# Shaping a minibinder against a helical face of LutR

The surface that this minibinder covered on LutR, an HTH-type transcriptional regulator from Actinomycetes, was built from helices and mixed nonpolar side chains with charged ones. All structures and outcomes described here came from computation, and none was measured in an experiment.

Target sequence: MANSTAKTRRLAPSSYNHLRITSQEVEPEPPSRSGTSIDLTQKLLAFLAHSDILPGQRLPGERQLAEQLGVGRNVLREALKLLNILGFLEIRQGDGTFLTNKTSNLLPKIVEWGLFLGDHSIEALIEARSVLETTLVEMAAGTATPEDLIRIEQHYAFMQDAAARGDSARYAAADIAFHLSIAKASGNPVLEGVILNIRSLMQSWTDKVLSSDVNLCDSLALHLPILEAIKAQDQPAARQAMKDHMTVAVANLRRALGTLPPSQ

Starting binder sequence: MSKIEKFGDALGKIIKKYDLSEKQKDALQDIVIGSSDYQGYGLEEKDLKESVKDLKKVLPEFEKAGNKELVEDLKEVIKKFSN

In silico complex, binder last:
Amino acid sequence: MANSTAKTRRLAPSSYNHLRITSQEVEPEPPSRSGTSIDLTQKLLAFLAHSDILPGQRLPGERQLAEQLGVGRNVLREALKLLNILGFLEIRQGDGTFLTNKTSNLLPKIVEWGLFLGDHSIEALIEARSVLETTLVEMAAGTATPEDLIRIEQHYAFMQDAAARGDSARYAAADIAFHLSIAKASGNPVLEGVILNIRSLMQSWTDKVLSSDVNLCDSLALHLPILEAIKAQDQPAARQAMKDHMTVAVANLRRALGTLPPSQ
Amino acid sequence: MSKIEKFGDALGKIIKKYDLSEKQKDALQDIVIGSSDYQGYGLEEKDLKESVKDLKKVLPEFEKAGNKELVEDLKEVIKKFSN
């Protein structure tokens, strides 16, 4: 979705303005000598967010940047390495340092761990997934290209093959790909990223549901109305079909979570 | 559309075109699923070279099965996406 950010002043990272940080707020003078590298990393991100440097473009050289930020070159170099590891920058040997124009695989993992460590109830995650999947499919019904439809149909066909053979592991993989292809077809990479993180965190519970005695053909039958609504570009029908699917999926997930001991 | 997405689409067309055995279907479907673009906040990223390498690994089994048209189509995908 480069077109949403390519022609104008970018909102990412300038969306940090939503954090209500203004030039008139009194920044506390931290008394600590610790966090110099972390403080500089945050200053560098803020500088890049308010600069005219667009994703994919070259940063000023280390000497110039160190001078602009009022820091030593060694401390700056460490901050640049950290931002490169985190996927905000791309260091091209012999060519310079560039602001990245794609998300890092490491950043999604860090967000996933933050959600895991945040002590959220599984019920909150289930609710979040339900709301997002329903919204994403409604959007996809309005925005899916013919190429998007081909991929969504392809993953449905893989689910169909797996269900016919009772292959729950293959069904689970195709099911994930089906839902992710819908998220991609929504045209909103931010929402796509959010749902991917939630689904990743819930992966072990999803695997448990599909390895339990869930009837794969019954599960598949709930996916067909979703596919049909997207093909018909019927946003209300897509929303309702996903809502119906999620109601059953949530019930199955709650049962598989085993709030009661196995009956054995 | 990214090159890895185009690669996956090309394999998907081959899967649809031929009456594949279950083993053949599984091999190609796994590659298509693995080449899906999860690159946003995705669970796993595959680059195109790794996906093409996976297809090269399974090609000998398709050669043994003896469907020359299928093998040529798979080789054409490999050629197109290897540079």

In the starting design, binder Ile15, Gln29, Val32 and Ile33 gathered around target Phe158. On the binder's first helix, Glu5 and Asp9 formed salt bridges with target Lys184 and Arg151, respectively. On its second helix, Glu22, Asp26 and Asp30 met a basic patch made of target Arg165 and Arg170.

Each candidate was built from, and compared with, the best design so far, called the template. Every change was made in the 83-residue binder, and all residues numbered above 100 belonged to the target.

## The second helix and the loops

Candidate 1, Glu22→Lys + Ile33→Trp, was a poorer predicted binder. Glu22 had formed a salt bridge with Arg165, while Ile33 had rested against Phe158 and Ala174. The variant could not be placed reliably on the target, so charge repulsion from lysine and crowding by tryptophan were only possible explanations.

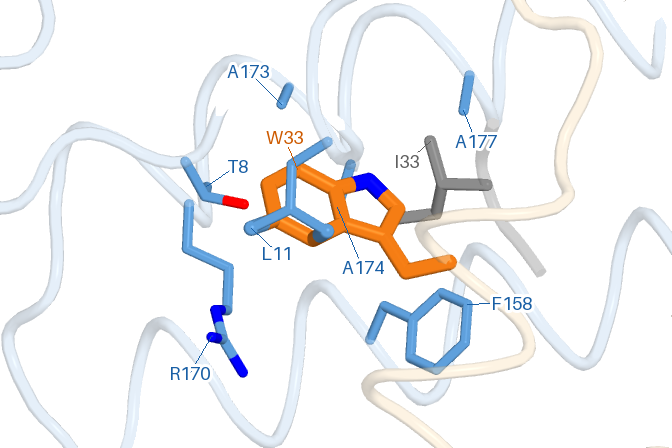
Ile33→Trp near target Phe158 and Ala174, with the old side chain in gray, the new one in orange and target residues in blue. Only one of the repeated predictions is pictured each time, with dashes for its possible hydrogen bonds; the text counts only contacts that most of the models share.

With Glu22→Asp + Tyr41→Pro, predicted affinity was higher, and candidate 2 became the template. The shorter aspartate kept the bridge to Arg165. In the loop after the second helix, Tyr41 had lain against Pro108 and Gly193, whereas proline only grazed Lys102 and Thr103. The binder shifted, and Gln29 lost its hydrogen bond to Asp161. These contacts did not readily explain the gain.

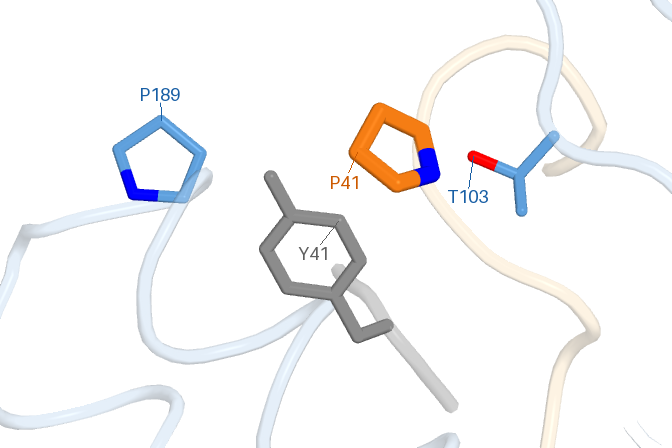
Tyr41→Pro with target Thr103 and Pro189, the old binder superimposed on the new pose.

Candidate 3, Met1→Glu, was predicted to boost binding and was carried forward. At the binder's N-terminus, methionine had only brushed Arg151, but glutamate formed a salt bridge with it, apparently outweighing the cost of lying against acidic Glu147. Binder Glu5 also gained a bridge to Arg151, and Gln29 recovered its bond to Asp161.

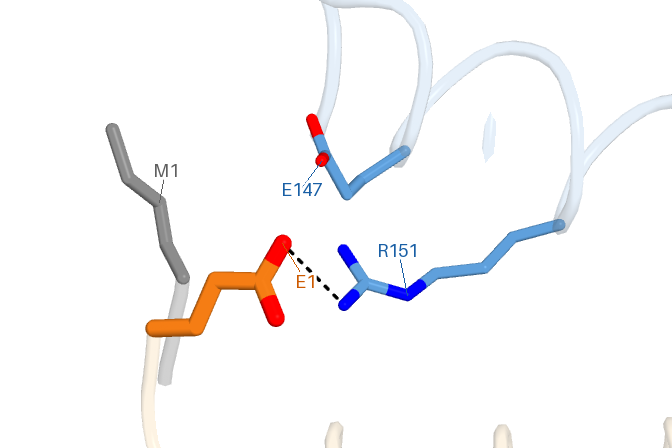
Met1→Glu beside target Glu147 and Arg151.

Lys25→Val + Ser36→Arg made predicted binding much weaker in candidate 4. Both original residues had made light contact from the second helix, Lys25 with Asp161 and Ser36 with His155, Ala177 and Leu180. No dependable pose emerged. Arginine may have been too long and too positive for this site, and β-branched valine may have strained the helix.

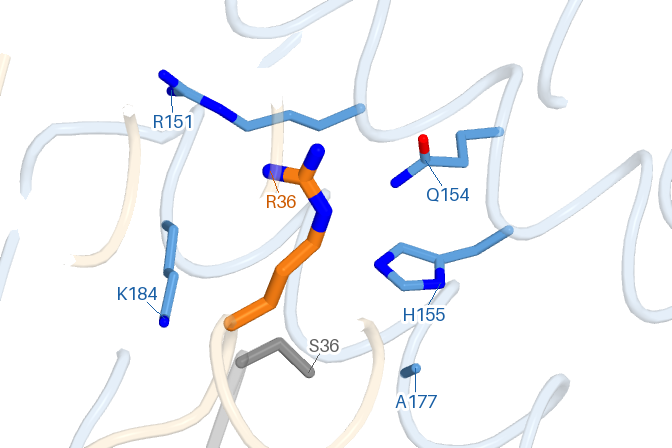
Ser36→Arg near target His155, Ala177 and Lys184, the variant overlaid on the earlier design's pose.

## The acidic side chains and the neighbors of target Phe158

Candidate 5 combined Glu5→Lys + Asp9→Phe + Asp22→Lys, and its predicted affinity was far lower. It removed the bridges from Glu5 and Asp9 to Arg151, and from Asp22 to Arg165. Its own contacts were uncertain, but lysines facing target arginines would plausibly have turned attraction into repulsion.

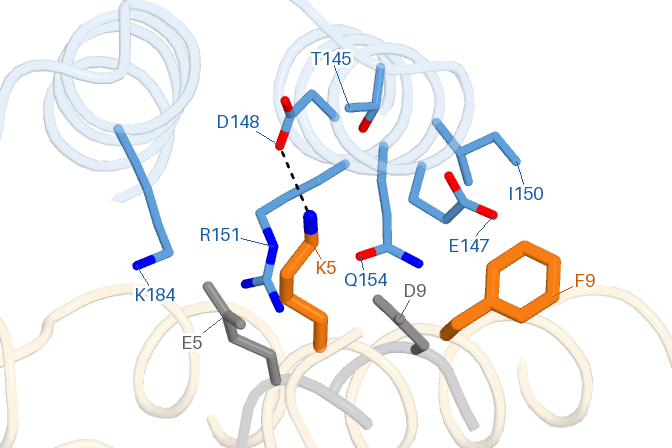
Glu5→Lys + Asp9→Phe with target Ile150, Arg151 and Lys184.

Glu5→Asp + Asp22→Ile + Gln29→Ser + Val32→Met made candidate 6 a much poorer predicted binder. In the template, the acids had paired with Arg151 and Arg165, Gln29 had bonded to Asp161, and both Gln29 and Val32 had touched Phe158. Isoleucine could not form a salt bridge and serine had less reach than glutamine, but without a trustworthy pose the cause stayed unresolved.

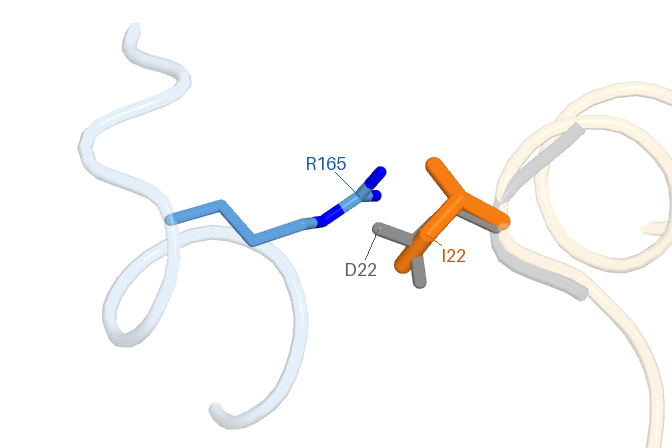
Asp22→Ile beside target Arg165, the variant overlaid on the earlier design's pose.

For candidate 7, Asp26→Ser + Gln29→Phe, predicted binding was far weaker. Asp26 had bridged Arg165 and Arg170, and Gln29 had combined contact with Phe158 and a hydrogen bond to Asp161. The new arrangement was unclear, though serine lacked the charge and phenylalanine the amide that those polar interactions required.

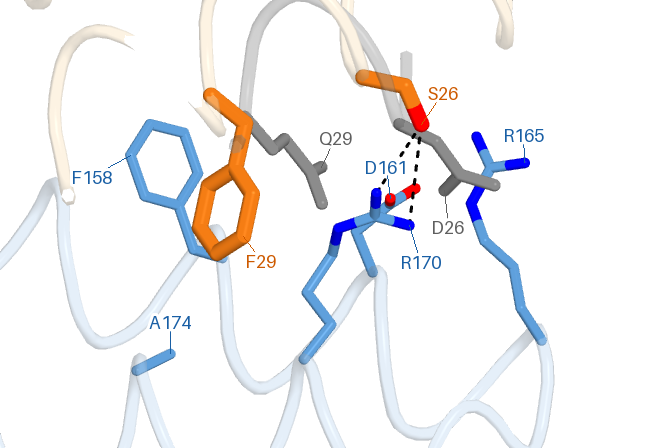
Asp26→Ser + Gln29→Phe among target Phe158, Asp161, Arg165 and Arg170.

Candidate 8, Gly8→Leu + Gln29→Met, was predicted to diminish binding sharply. Gly8, on the first helix, had skimmed Gln154, perhaps leaving no room for leucine. Methionine resembled glutamine in length but could not donate its hydrogen bond to Asp161. The modelled complex was too uncertain to check either idea.

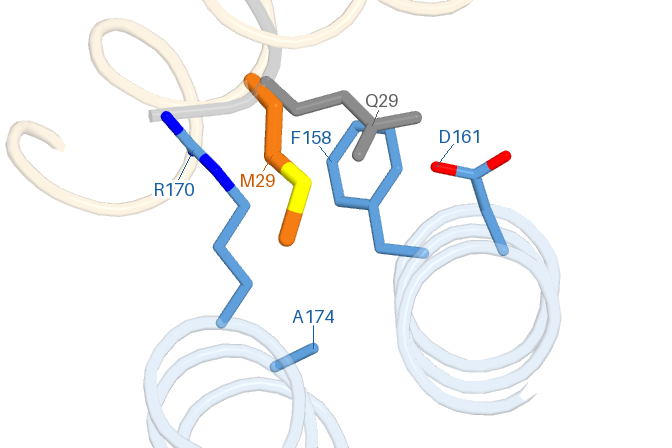
Gln29→Met near target Phe158 and Asp161.

Predicted affinity was much lower with Gln29→Phe + Ile31→Tyr + Val58→Ser, candidate 9, which had no well-defined placement. Neither Ile31 nor the third helix's Val58 had consistently touched the target, so replacing them may have disturbed the binder's own fold. Gln29 had now been replaced in several large losses, although never alone.

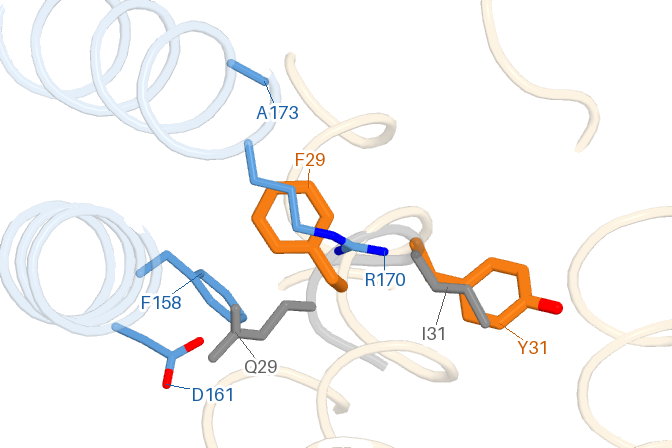
Gln29→Phe + Ile31→Tyr with target Phe158, Asp161 and Ala173.

## Along the second helix and into the following loop

Ser36→Thr + Leu43→Gln gave stronger predicted binding, making candidate 10 the template. Where serine had made glancing contacts, Thr36 hydrogen-bonded to His155 and settled against both His155 and Ala177. Threonine kept the hydroxyl and added a methyl group, a plausible fit for this partly polar site. Loop position 43 had no lasting target contact before or after, but its contribution was not tested separately.

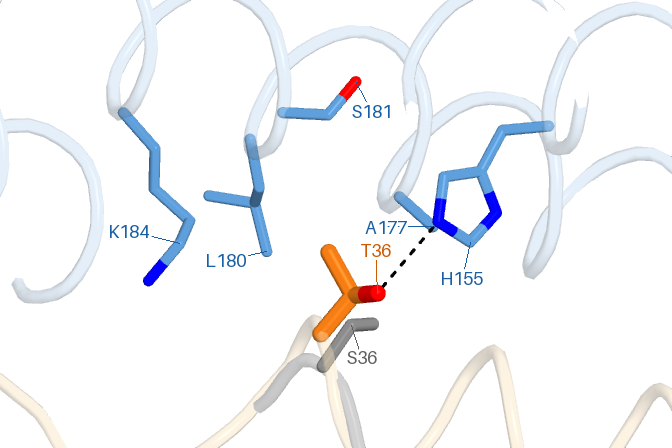
Ser36→Thr beside target His155, Ala177 and Leu180.

Candidate 11, Lys25→Gln + Asp26→Pro, left predicted affinity about the same and was not retained. Gln25 lightly touched Asp161, as lysine had, and also Arg165. Pro26 stayed against Arg170 but gave up the bridges to Arg165 and Arg170, while Asp22 lost its packing against Arg165. Removing a negative charge near target Asp167 may have offset those losses.

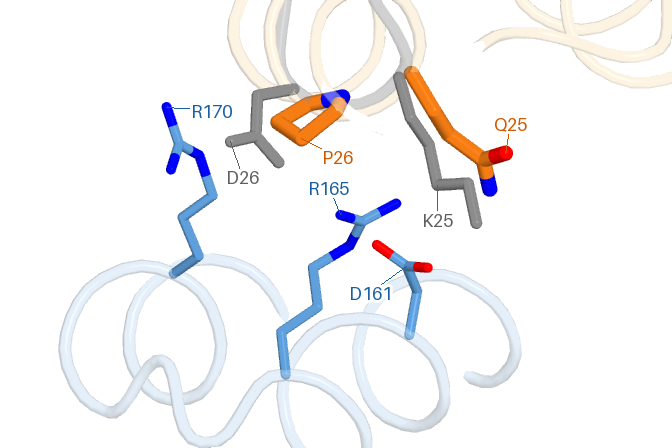
Lys25→Gln + Asp26→Pro with target Asp161, Arg165 and Arg170.

Candidate 12 carried Asp9→Leu + Ile33→Ser + Asp37→Glu + Gly40→Leu and was a far poorer predicted binder. Asp9 had paired with Arg151 and Asp37 with Arg199, while Gly40 had just reached Leu196. Ile33 had nestled among Phe158, Ala173, Ala174 and Ala177. Serine probably suited that nonpolar patch badly, but no reliable structure was obtained and no single change could be blamed.

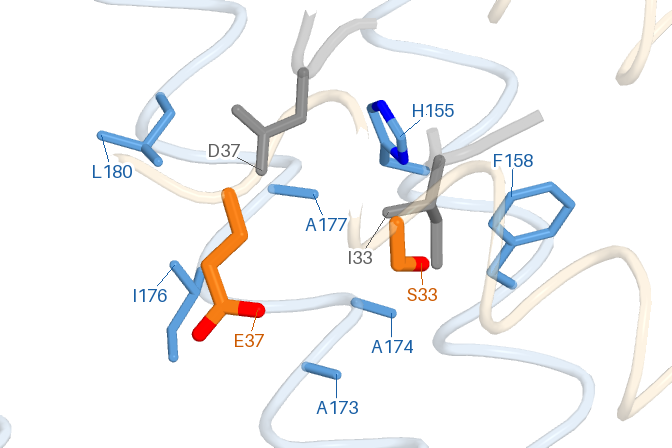
Ile33→Ser + Asp37→Glu near target Phe158, Ala174, Ala177 and Leu180.

Asp37→Asn + Gly40→His + Glu44→Pro + Asp47→Gln was predicted to boost binding, and candidate 13 took over as template. Asp37 had touched Leu180 and bridged to Arg199. Asn37 instead lay against Ile176 and Ala177 and hydrogen-bonded to the backbone of Ala173 and Ala177, its amide offering donors that aspartate lacked. His40 made no persistent target contact, nor did positions 44 and 47 in either form. Elsewhere, Pro41 gained contact with Leu196, while Asp22 lost its bridge to Arg165 and Ile33 its contact with Ala177. The backbone bonds were a likely contributor, though the gain belonged to the whole set.

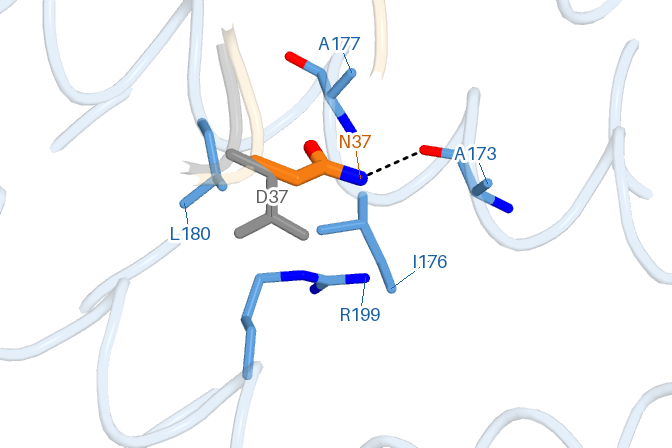
Asp37→Asn with target Ala173, Ile176, Ala177 and Arg199.

## The first helix and the target's alanine patch

With Glu5→Asp alone, candidate 14, predicted binding was essentially unchanged, and the template stayed. The shorter acid still touched Arg151 and Lys184 but kept a salt bridge only to Lys184. Asp22 regained its bridge to Arg165, possibly compensating.

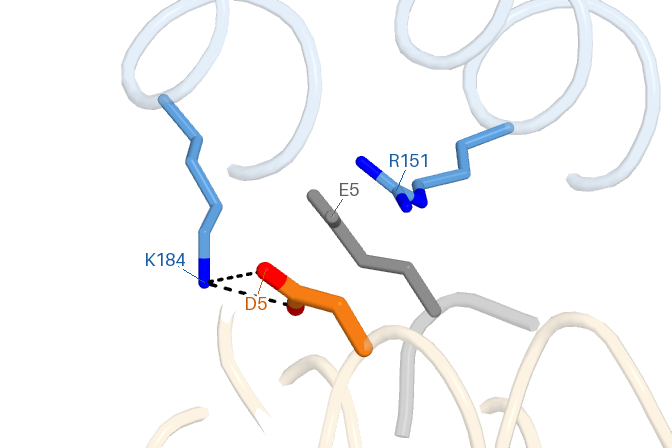
Glu5→Asp beside target Arg151 and Lys184.

Predicted affinity was lower for candidate 15, Val32→Ile + Asn37→Glu. Ile32 kept the contact with Phe158 and added Gln154, but Glu37 lost asparagine's backbone bonds and merely grazed Leu180. The binder moved, breaking the links from Glu5 to Lys184, Gln29 to Asp161 and Thr36 to His155, and bringing Asp26 near the like-charged Asp161. This suggested that Asn37 had helped hold the helix in place, although extra bulk at position 32 could also have displaced it.

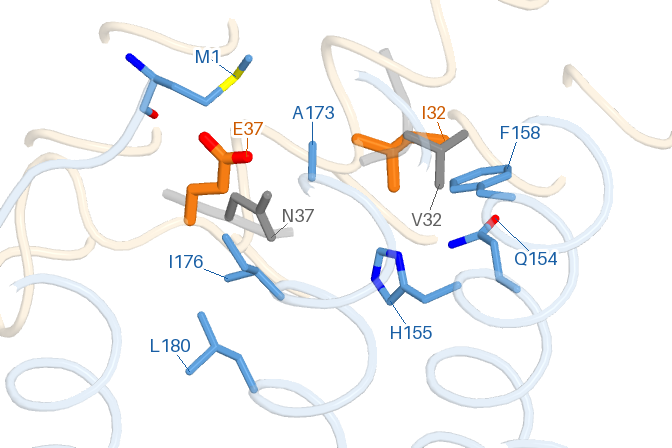
Val32→Ile + Asn37→Glu with target Gln154, Phe158, Ala173 and Leu180.

Ile33→Ser + Lys46→Glu, candidate 16, was predicted to diminish binding. Serine retained contact with Ala173 but no longer reached Phe158 or Ala174. Gln29 lost its bond to Asp161, and Asp26 drew close to that same acid. Because position 46 had no regular target contact in either form, lost nonpolar packing at position 33 was the likelier cause.

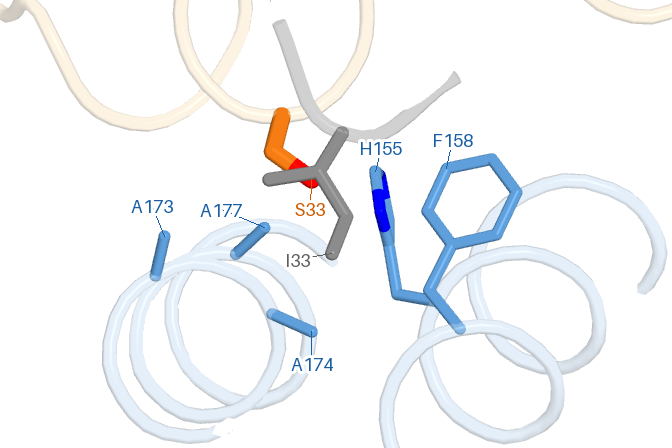
Ile33→Ser near target Phe158, Ala173 and Ala174.

Candidate 17, Glu5→Asp + Asp9→Val + Ile33→Val, was a better predicted binder and was kept. Val9 traded the salt bridge with Arg151 for packing against Ile150 and Arg151, along with a backbone hydrogen bond to Gln154. Val33 preserved isoleucine's contacts with Phe158, Ala173 and Ala174, and Asp5 again bridged only to Lys184. Target Asp161 gained a salt bridge with Lys25 and lost its bond with Gln29. Since Glu5→Asp alone had been neutral, one or both valines probably mattered.

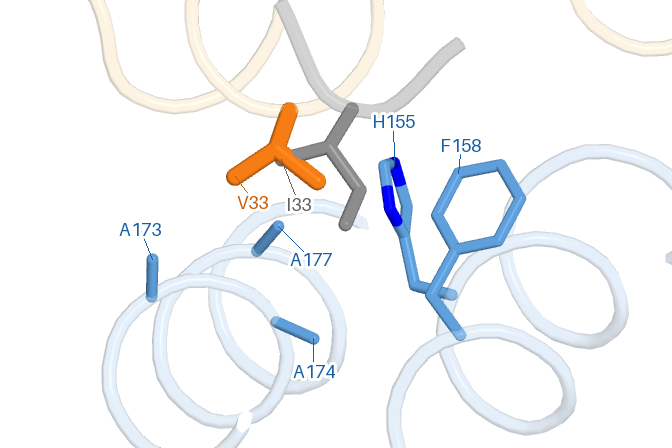
Ile33→Val near target Phe158, Ala173 and Ala174.

## The whole interface

Candidate 17 was the best design overall, with a confidently modelled interface and far stronger predicted binding than the start. It carried Met1→Glu + Glu5→Asp + Asp9→Val + Glu22→Asp + Ile33→Val + Ser36→Thr + Asp37→Asn + Gly40→His + Tyr41→Pro + Leu43→Gln + Glu44→Pro + Asp47→Gln.

Final binder sequence: ESKIDKFGVALGKIIKKYDLSDKQKDALQDIVVGSTNYQHPGQPEKQLKESVKDLKKVLPEFEKAGNKELVEDLKEVIKKFSN

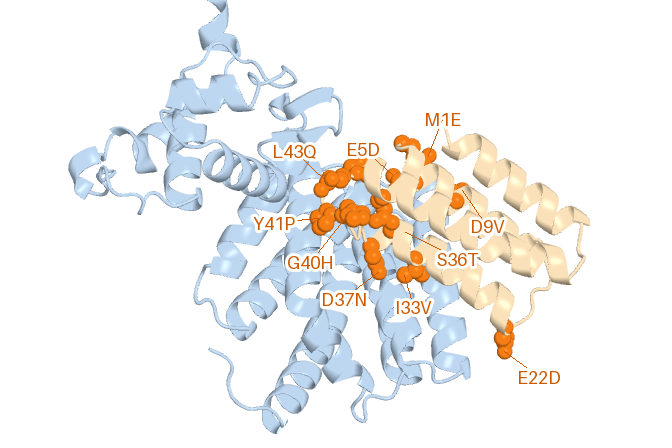
The final complex, with the target in pale blue, the binder in pale orange and side chains that differ from the start as orange spheres.

The predictions favored compact nonpolar packing around target Phe158 and the nearby alanines, supplied by binder Ile15, Val32 and valine or isoleucine at position 33, with Gln29 alongside. They also favored small hydrogen-bonding side chains at the end of the second helix: Thr36 for His155 and Asn37 for the target backbone. Around this center, acids at binder positions 1, 5, 22, 26 and 30 complemented Arg151, Lys184, Arg165 and Arg170. Not every salt bridge was needed, since better predicted binders gave them up at positions 9 and 37 in exchange for packing and hydrogen bonds.

The choices to avoid, all judged from combined changes, were lysine at positions 5 and 22, replacements for Gln29, serine or tryptophan at 33, arginine at 36 and glutamate at 37.